A phenylalanine on a loop near the N-terminus of the target, a PilZ domain-containing protein from Gammaproteobacteria, marked one side of the site studied here. From there the site extended across a methionine-rich stretch to the hydrophobic side chains of several strands. Mutants of a 120-residue nanobody (VHH) were ranked against this surface, each relative to the best design so far. All structures and binding effects were computed, and none was measured.

Target sequence: MLDYAEKRDFVRMEMDCPARFRISGQPQLATGIVRNLSSSGLLLEFDQELATGTELALEILPGKSITPPFAAILSVIRSSPMEHANFSIACAIERILGEKDTGPDFP

Starting nanobody sequence: QVQLVESGGGLVQAGGSLRLSCAASGSDFRIIAMGWYRQAPGKQRELVAAITSFGSTDYGDFVKGRFTISRGNAKNTVYLQMNSLSVEDTAVYYCAASAPLPDQTLKEYWGQGTQVTVSS

Predicted starting complex, target first:
Amino acid sequence: MLDYAEKRDFVRMEMDCPARFRISGQPQLATGIVRNLSSSGLLLEFDQELATGTELALEILPGKSITPPFAAILSVIRSSPMEHANFSIACAIERILGEKDTGPDFP
Amino acid sequence: QVQLVESGGGLVQAGGSLRLSCAASGSDFRIIAMGWYRQAPGKQRELVAAITSFGSTDYGDFVKGRFTISRGNAKNTVYLQMNSLSVEDTAVYYCAASAPLPDQTLKEYWGQGTQVTVSS
């Protein structure tokens, strides 16, 4: 029998995936690197600090795969400075979006 | 509802190989990630391998290139090829998957587990 506390983030994957995203209320498309992913959250590297509670629309394009992109609505939990004037941004996954939820201009 | 069906576990001699399979079934669902965790008695559950719908893979540090996760041609099936097995690999191996519910939140699904026993 699995312990509930030991099941919290069953898929915590390390990765280095380029991502495109848009900060809620801002028109410009930004880019960053997703460093890990789980069912509840992800870690985004970006060259700007983001305030706690900031909403993001984010897309990870598949590399050499023909699979659909990963698309989600996120909220910022915290930003931490790191080397080279970048920030490590912990994000909660609020919703996972399918193709019907994303237009051609998404994020 | 997603149901996970595991197969391929059993008893194997040290240095040997096993191939685990996990198939997800249900109607009109999209798997974001699938993979394998293991748990030995008295130990914490740990990631063995996982693969996402967009092509990323991850492996537990203990794997050290011995195991390979892959997606099958059949929709929503993954395989775990385990080579160079040692007694430390003895554990229950659980298939797990993440898939969105209709409200677009992710839910985690777990199989019943399959025993892998490596004898010296």

Residues were numbered sequentially along each chain, not by an antibody scheme. In the starting model, the nanobody's CDR2 covered target M13, M15 and neighboring hydrophobic residues, CDR3 reached target S39, R95 and I96, and framework Y37 and W110 lay against target F10.

The first mutant carried A96Y, at a CDR3 alanine with no steady target contact. Compared with the starting design, it was expected to bind more weakly. No reliable binding pose emerged, possibly because the base of the loop had too little room for a tyrosine.

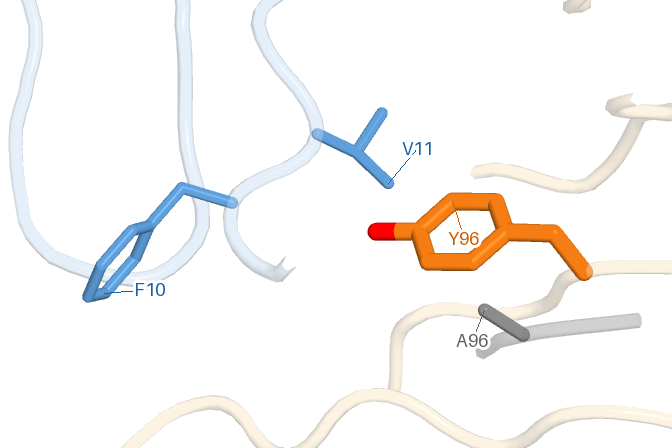
A96Y near target F10 and V11, with the old side chain in gray, the new one in orange and target residues in blue. Throughout, dashed lines are the polar contacts of just the one model drawn; only those that persist from model to model count as bonds in the text.

E108M replaced a CDR3 glutamate that rested against target F10 and hydrogen-bonded to target S39, close to the like charge of target D9. The substitution was predicted to hurt binding. The nanobody could not be placed with confidence, and losing the hydrogen-bonding carboxylate may have outweighed any relief of repulsion.

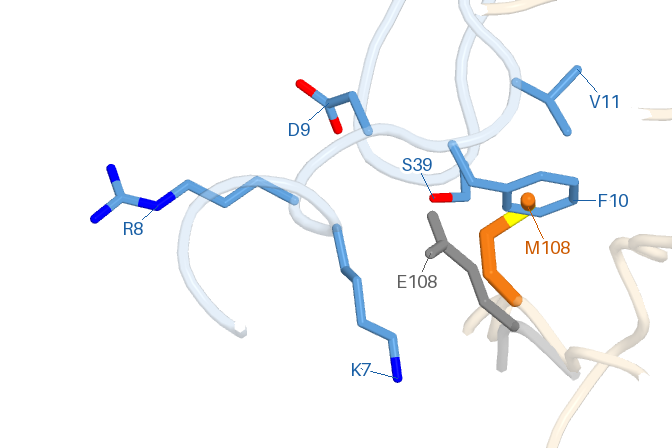
E108M overlaid on the earlier pose, with target D9, F10 and S39.

T57I changed a CDR2 threonine that only grazed target M13 and E14. With it in place, the modelled nanobody engaged the target better than the starting design did, and T57I was carried forward. The isoleucine touched the same residues just as lightly, while binder Y37 lost its hydrogen bond to the target F10 backbone. The contacts did not explain the gain.

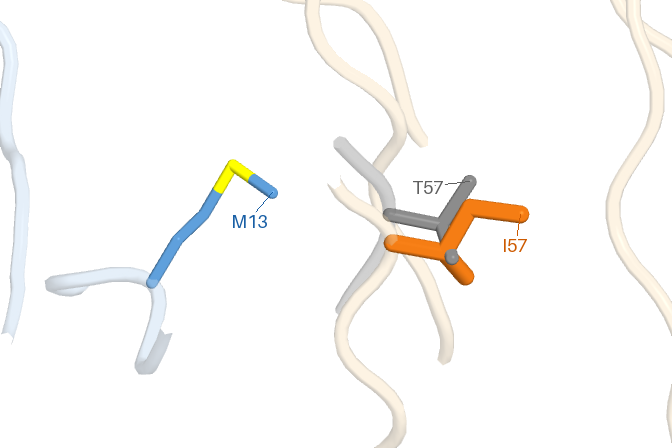
T57I beside target M13.

S56F altered the adjacent CDR2 serine, which lay against target M15. The computed effect on binding was unfavorable. The ring reached target E14, M15 and C17, but binder F54 lost contact with target C17, and binder P100 with target I96. The added bulk probably made its contacts at the expense of existing ones.

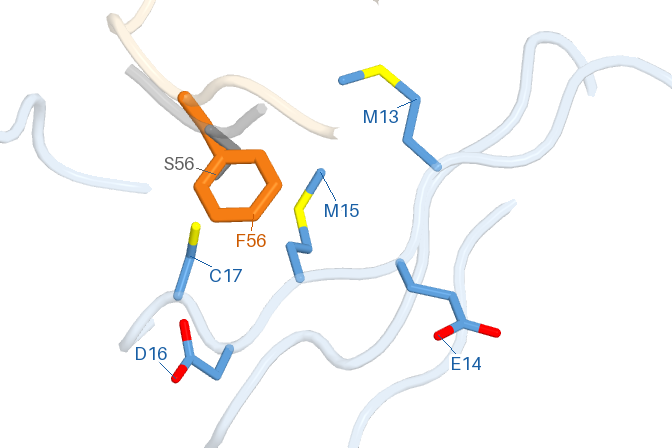
S56F with target E14, M15 and C17.

The next mutant combined R30W, F54Y and L106I. In CDR1, R30 had hydrogen-bonded to the target L97 backbone; in CDR2, F54 had nestled among target M15, C17, L37, I60, P62 and F70; and in CDR3, L106 had touched target S39 and I96. In the prediction, this mutant seemed to bind far less strongly than the best design so far. It had no dependable pose, and the loss could not be assigned to any one substitution.

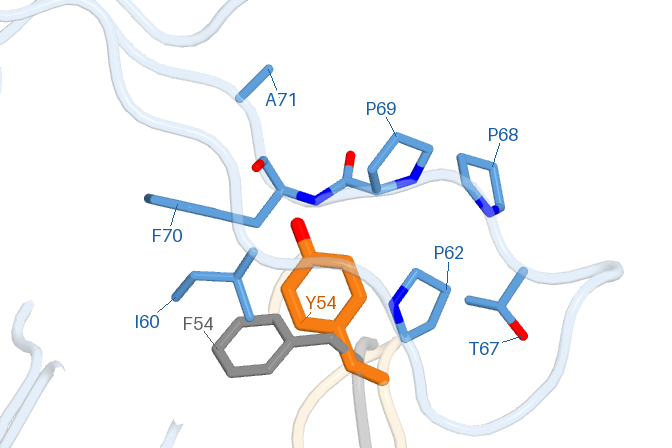
F54Y overlaid on the earlier pose, with target I60, P62 and F70.

S53T added a methyl group to a CDR2 serine that by then only brushed target T67. Much weaker binding was expected of this mutant. No convincing complex was obtained; branching next to the backbone may have disturbed the turn that presented binder F54.

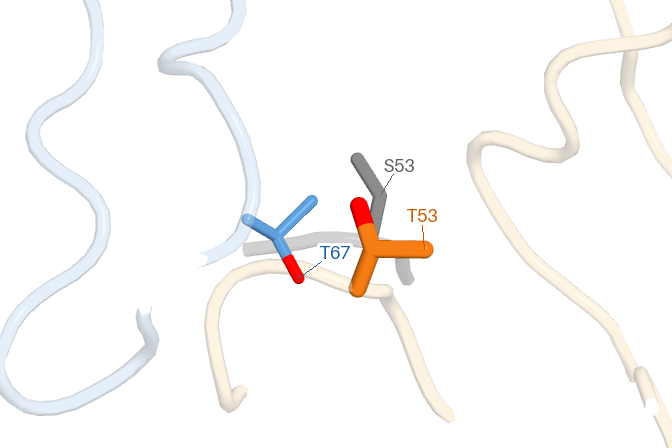
S53T beside target T67.

T52L, S56Y and Q104D were introduced together. In CDR2, T52 and S56 had contacted target M13 and M15, respectively, while Q104 in CDR3 had hydrogen-bonded to target R95 and D101 and paired backbones with target I96. The combination greatly impaired predicted binding. Its pose was uncertain. An aspartate near target D101 could have been repelled, but the bulkier CDR2 residues might equally have been responsible.

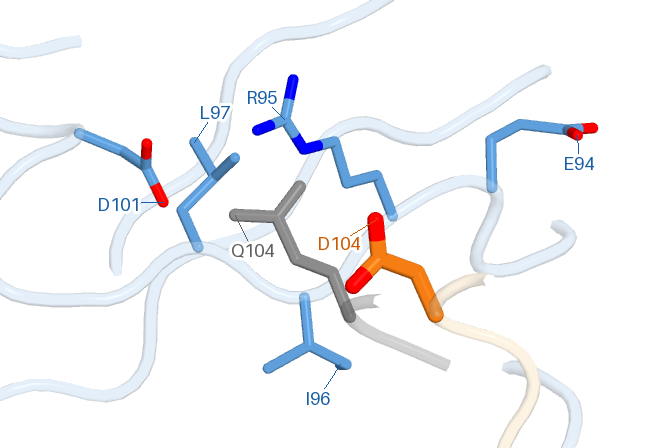
Q104D with target R95, I96 and D101.

Another mutant carried A33W, P100M and E108W. In CDR1, A33 had lightly touched target F10 and M13. In CDR3, P100 had rested on target I96, and E108 had lain against target D9 while hydrogen-bonding to target S39 and the F10 backbone. With these substitutions, the target was predicted to be engaged far worse than by the best design so far. No trustworthy pose was found, perhaps owing to the combined bulk or the missing carboxylate.

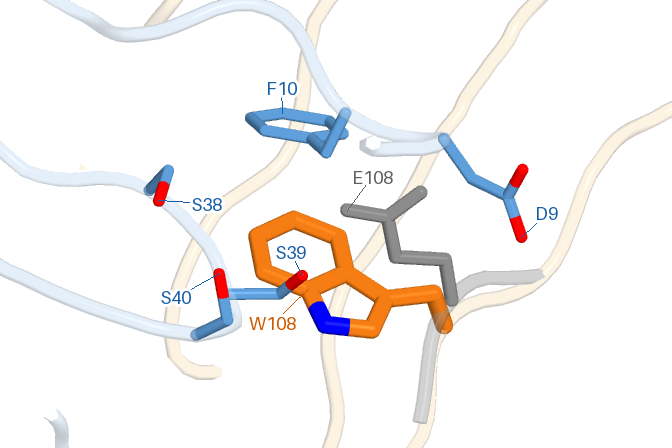
E108W overlaid on the earlier pose, with target D9, F10 and S39.

R30H, S53R and S98I replaced the arginine bonded to the target L97 backbone, the serine near target T67 and a CDR3 serine that skimmed target S39. The net computed effect was about neutral, and the substitutions were not kept. The pose shifted: binder H30 grazed target P68, R53 hydrogen-bonded to the backbone of target P68 and P69, and I98 met target V11, S38 and S39. These and other new contacts may have been offset by the withdrawal of binder F54 from target M15, L37 and P62.

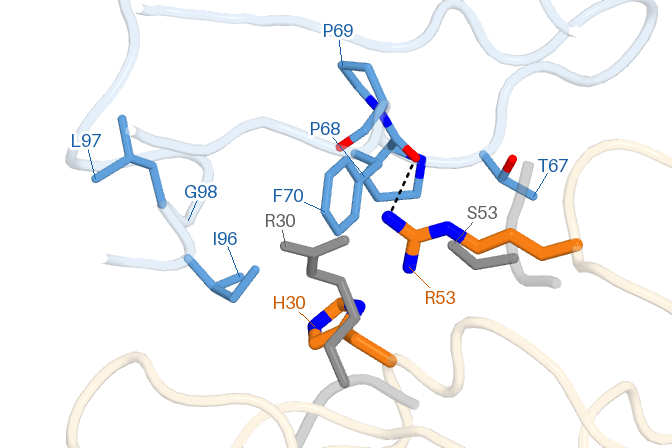
S53R and R30H with target T67, P68, P69 and L97.

I32M, Q104Y and E108I changed a CDR1 contact with target F70, the glutamine bonded to target R95 and D101, and the glutamate bonded to target F10 and S39. The modelled mutant appeared to bind much less strongly than the best design so far. It could not be positioned reliably. Loss of the CDR3 side-chain hydrogen bonds was a plausible cause, though not an isolated one.

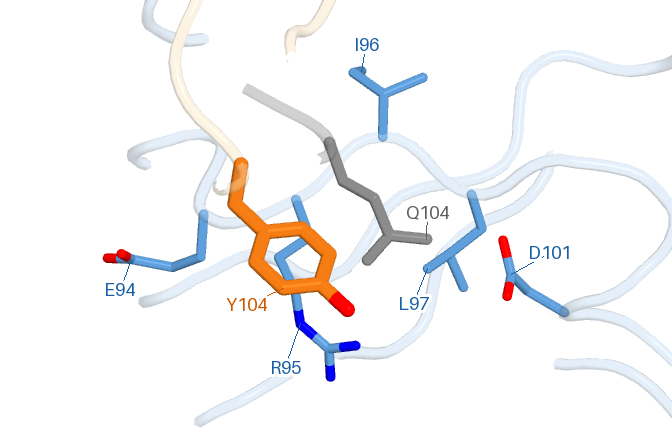
Q104Y overlaid on the earlier pose, with target R95, I96 and D101.

T52N exchanged the CDR2 threonine that lay against target M13. This mutant was expected to bind far more weakly. No clear pose resulted; the polar amide was probably a poor replacement for threonine's compact, methyl-bearing shape beside a methionine.

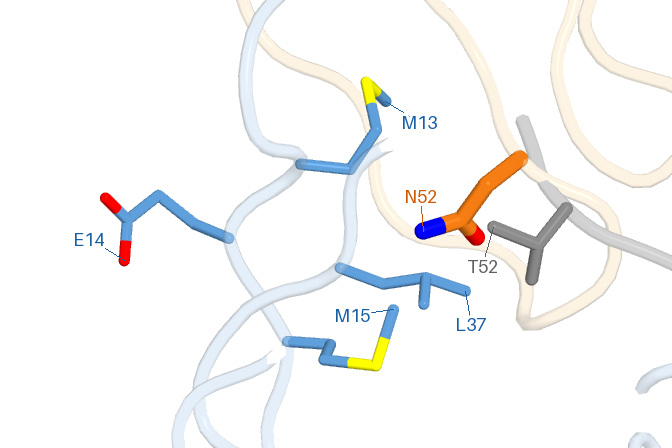
T52N with target M13, M15 and L37.

E108D shortened the acidic side chain that pressed against target D9 and hydrogen-bonded to target F10 and S39. The substitution was predicted to help binding and was retained alongside T57I. Aspartate preserved those hydrogen bonds and the packing against F10 but no longer approached D9. The shorter reach probably eased repulsion without sacrificing the carboxylate.

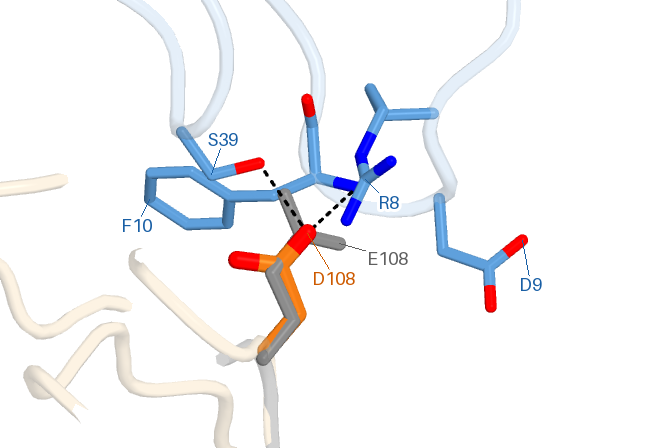
E108D with target D9, F10 and S39.

A33I, S98L and P100V followed. In this background, binder A33 contacted target F10, binder S98 only brushed target F10 and S39, and binder P100 lay on target I96. With the substitutions in place, predicted engagement was better than for the best design so far, and all three were carried forward. I33 fitted against target V11, M13 and L37, L98 covered target S38 and S39, and V100 kept the contact with target I96. Binder Y37 and D108 gained hydrogen bonds to the backbone of target R12 and V11, respectively, while binder S56 and D58 loosened from target M15 and E14. Aliphatic side chains probably filled space left by alanine and serine, although no substitution could be credited alone.

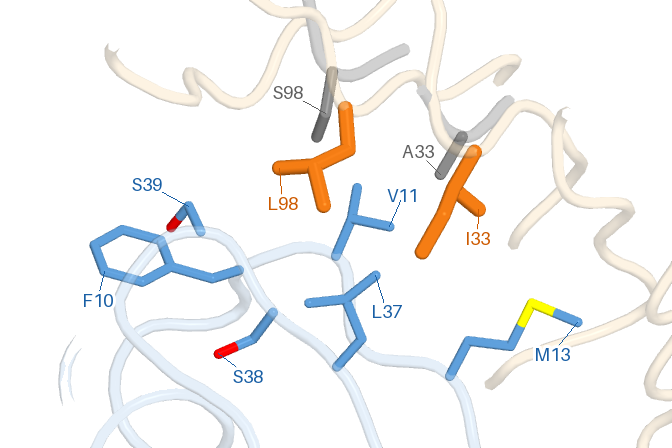
A33I and S98L with target V11, M13, L37, S38 and S39.

Q104K replaced the glutamine that lay along target R95 and hydrogen-bonded to target D101. Its computed effect was unfavorable. Lysine kept the backbone pairing with target I96 and formed a salt bridge with D101, but lost the R95 contact. A positive charge beside that arginine may have cost more than the salt bridge returned.

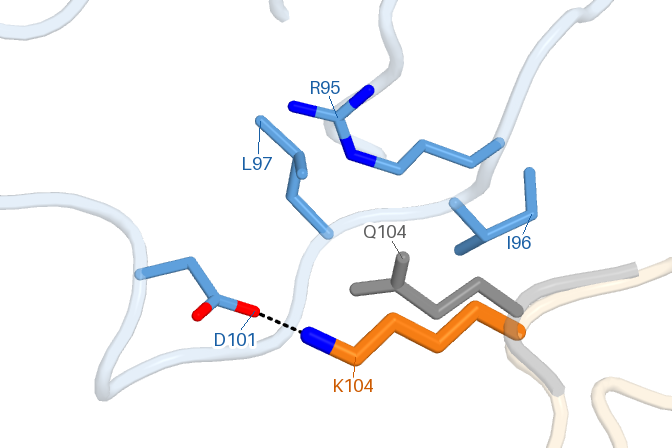
Q104K with target R95, I96 and D101.

F54Y, now tested alone, added a hydroxyl to the ring surrounded by target M15, C17, L37, I60, P62 and F70. According to the prediction, the mutant bound far less strongly than the best design so far. Tyrosine retained only the contact with target F70, which binder I32 no longer touched. The hydrophobic pocket apparently could not accommodate the polar group.

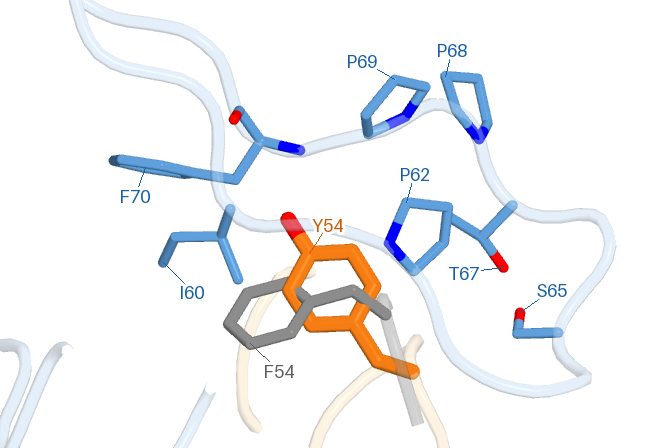
F54Y with target I60, P62 and F70.

L98W enlarged the CDR3 leucine covering target S38 and S39. The mutant was expected to bind much more weakly. Tryptophan also reached target F10 and L37, and binder D58 regained its bond to target E14, but binder Y37, S53 and D108 lost their hydrogen bonds to target R12, T67 and V11, respectively. The indole was probably too large to leave the surrounding interface seated.

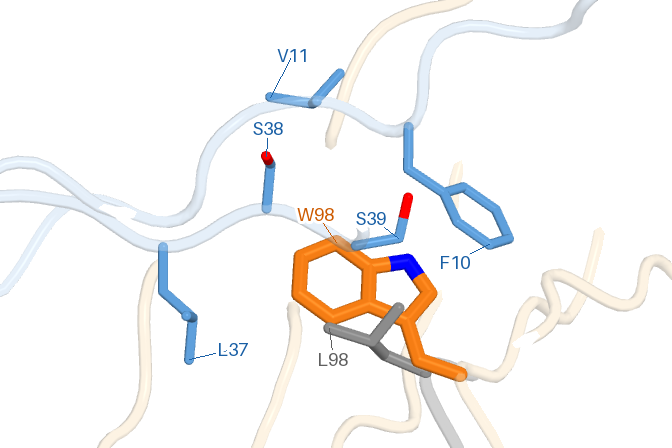
L98W with target F10, L37, S38 and S39.

S56T modified a serine now in only glancing contact with target M13, M15 and C17. It neither helped nor hurt predicted binding appreciably and was not kept. Threonine settled against target M13 and C17, suggesting that this position tolerated a small addition more readily than an aromatic ring.

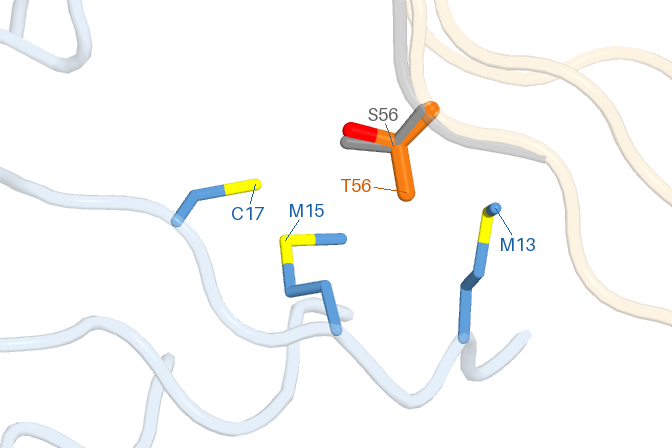
S56T with target M13, M15 and C17.

L106F replaced the CDR3 leucine lying against target S39 and I96. The modelled mutant engaged the target about as well as the best design so far, and leucine was retained. The ring extended to target I93, but binder Q104 lost its hydrogen bonds to target I96 and D101, as did binder S53 to target T67. Added packing and lost bonds may have cancelled out.

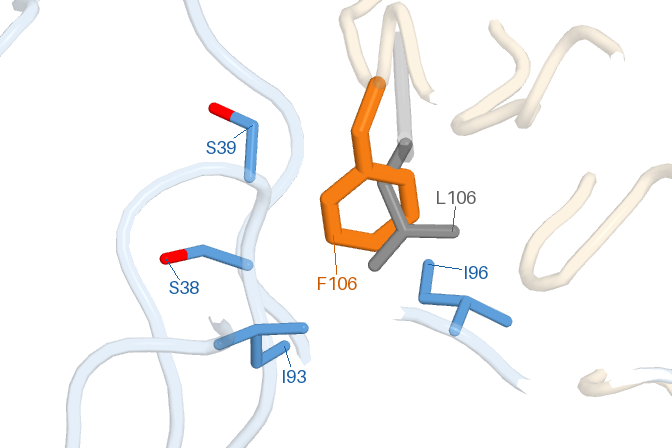
L106F with target S39, I93 and I96.

The best design overall carried A33I, T57I, S98L, P100V and E108D. Its interface was modelled with confidence, and it was predicted to bind far better than the starting nanobody.

Final nanobody sequence: QVQLVESGGGLVQAGGSLRLSCAASGSDFRIIIMGWYRQAPGKQRELVAAITSFGSIDYGDFVKGRFTISRGNAKNTVYLQMNSLSVEDTAVYYCAALAVLPDQTLKDYWGQGTQVTVSS

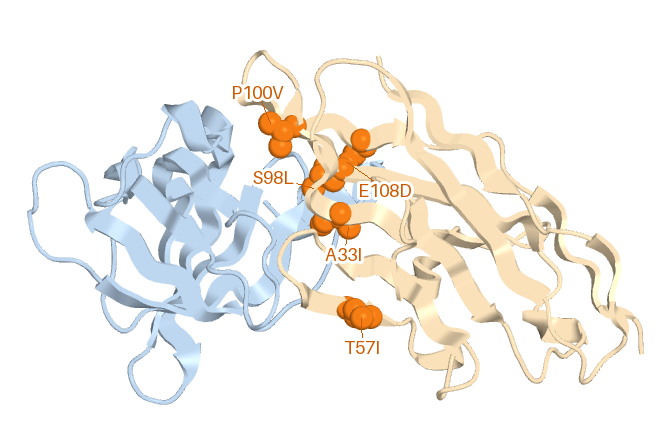
The whole final complex, with the target in pale blue, the nanobody in pale orange and side chains that differ from the start as orange spheres.

Taken together, the predictions favored phenylalanine at binder position 54, in the hydrophobic pocket around target L37, I60 and F70, flanked by threonine at 52, serine at 53 and a small residue at 56. Isoleucine was preferred at 57 for no evident structural reason. Medium-sized aliphatic residues at binder positions 33, 98 and 100 were favored as a group, covering target V11, M13, L37 to S39 and I96. The preferred polar contacts came from aspartate at binder position 108, which bonded to target S39 and the nearby loop backbone while clearing target D9, and from neutral glutamine at 104, beside target R95 and D101. The predictions argued against a hydroxyl on the ring at binder position 54, asparagine at 52, threonine at 53, aromatic bulk at 56, 96 or 98, a positive charge at 104 and removal of the carboxylate at 108.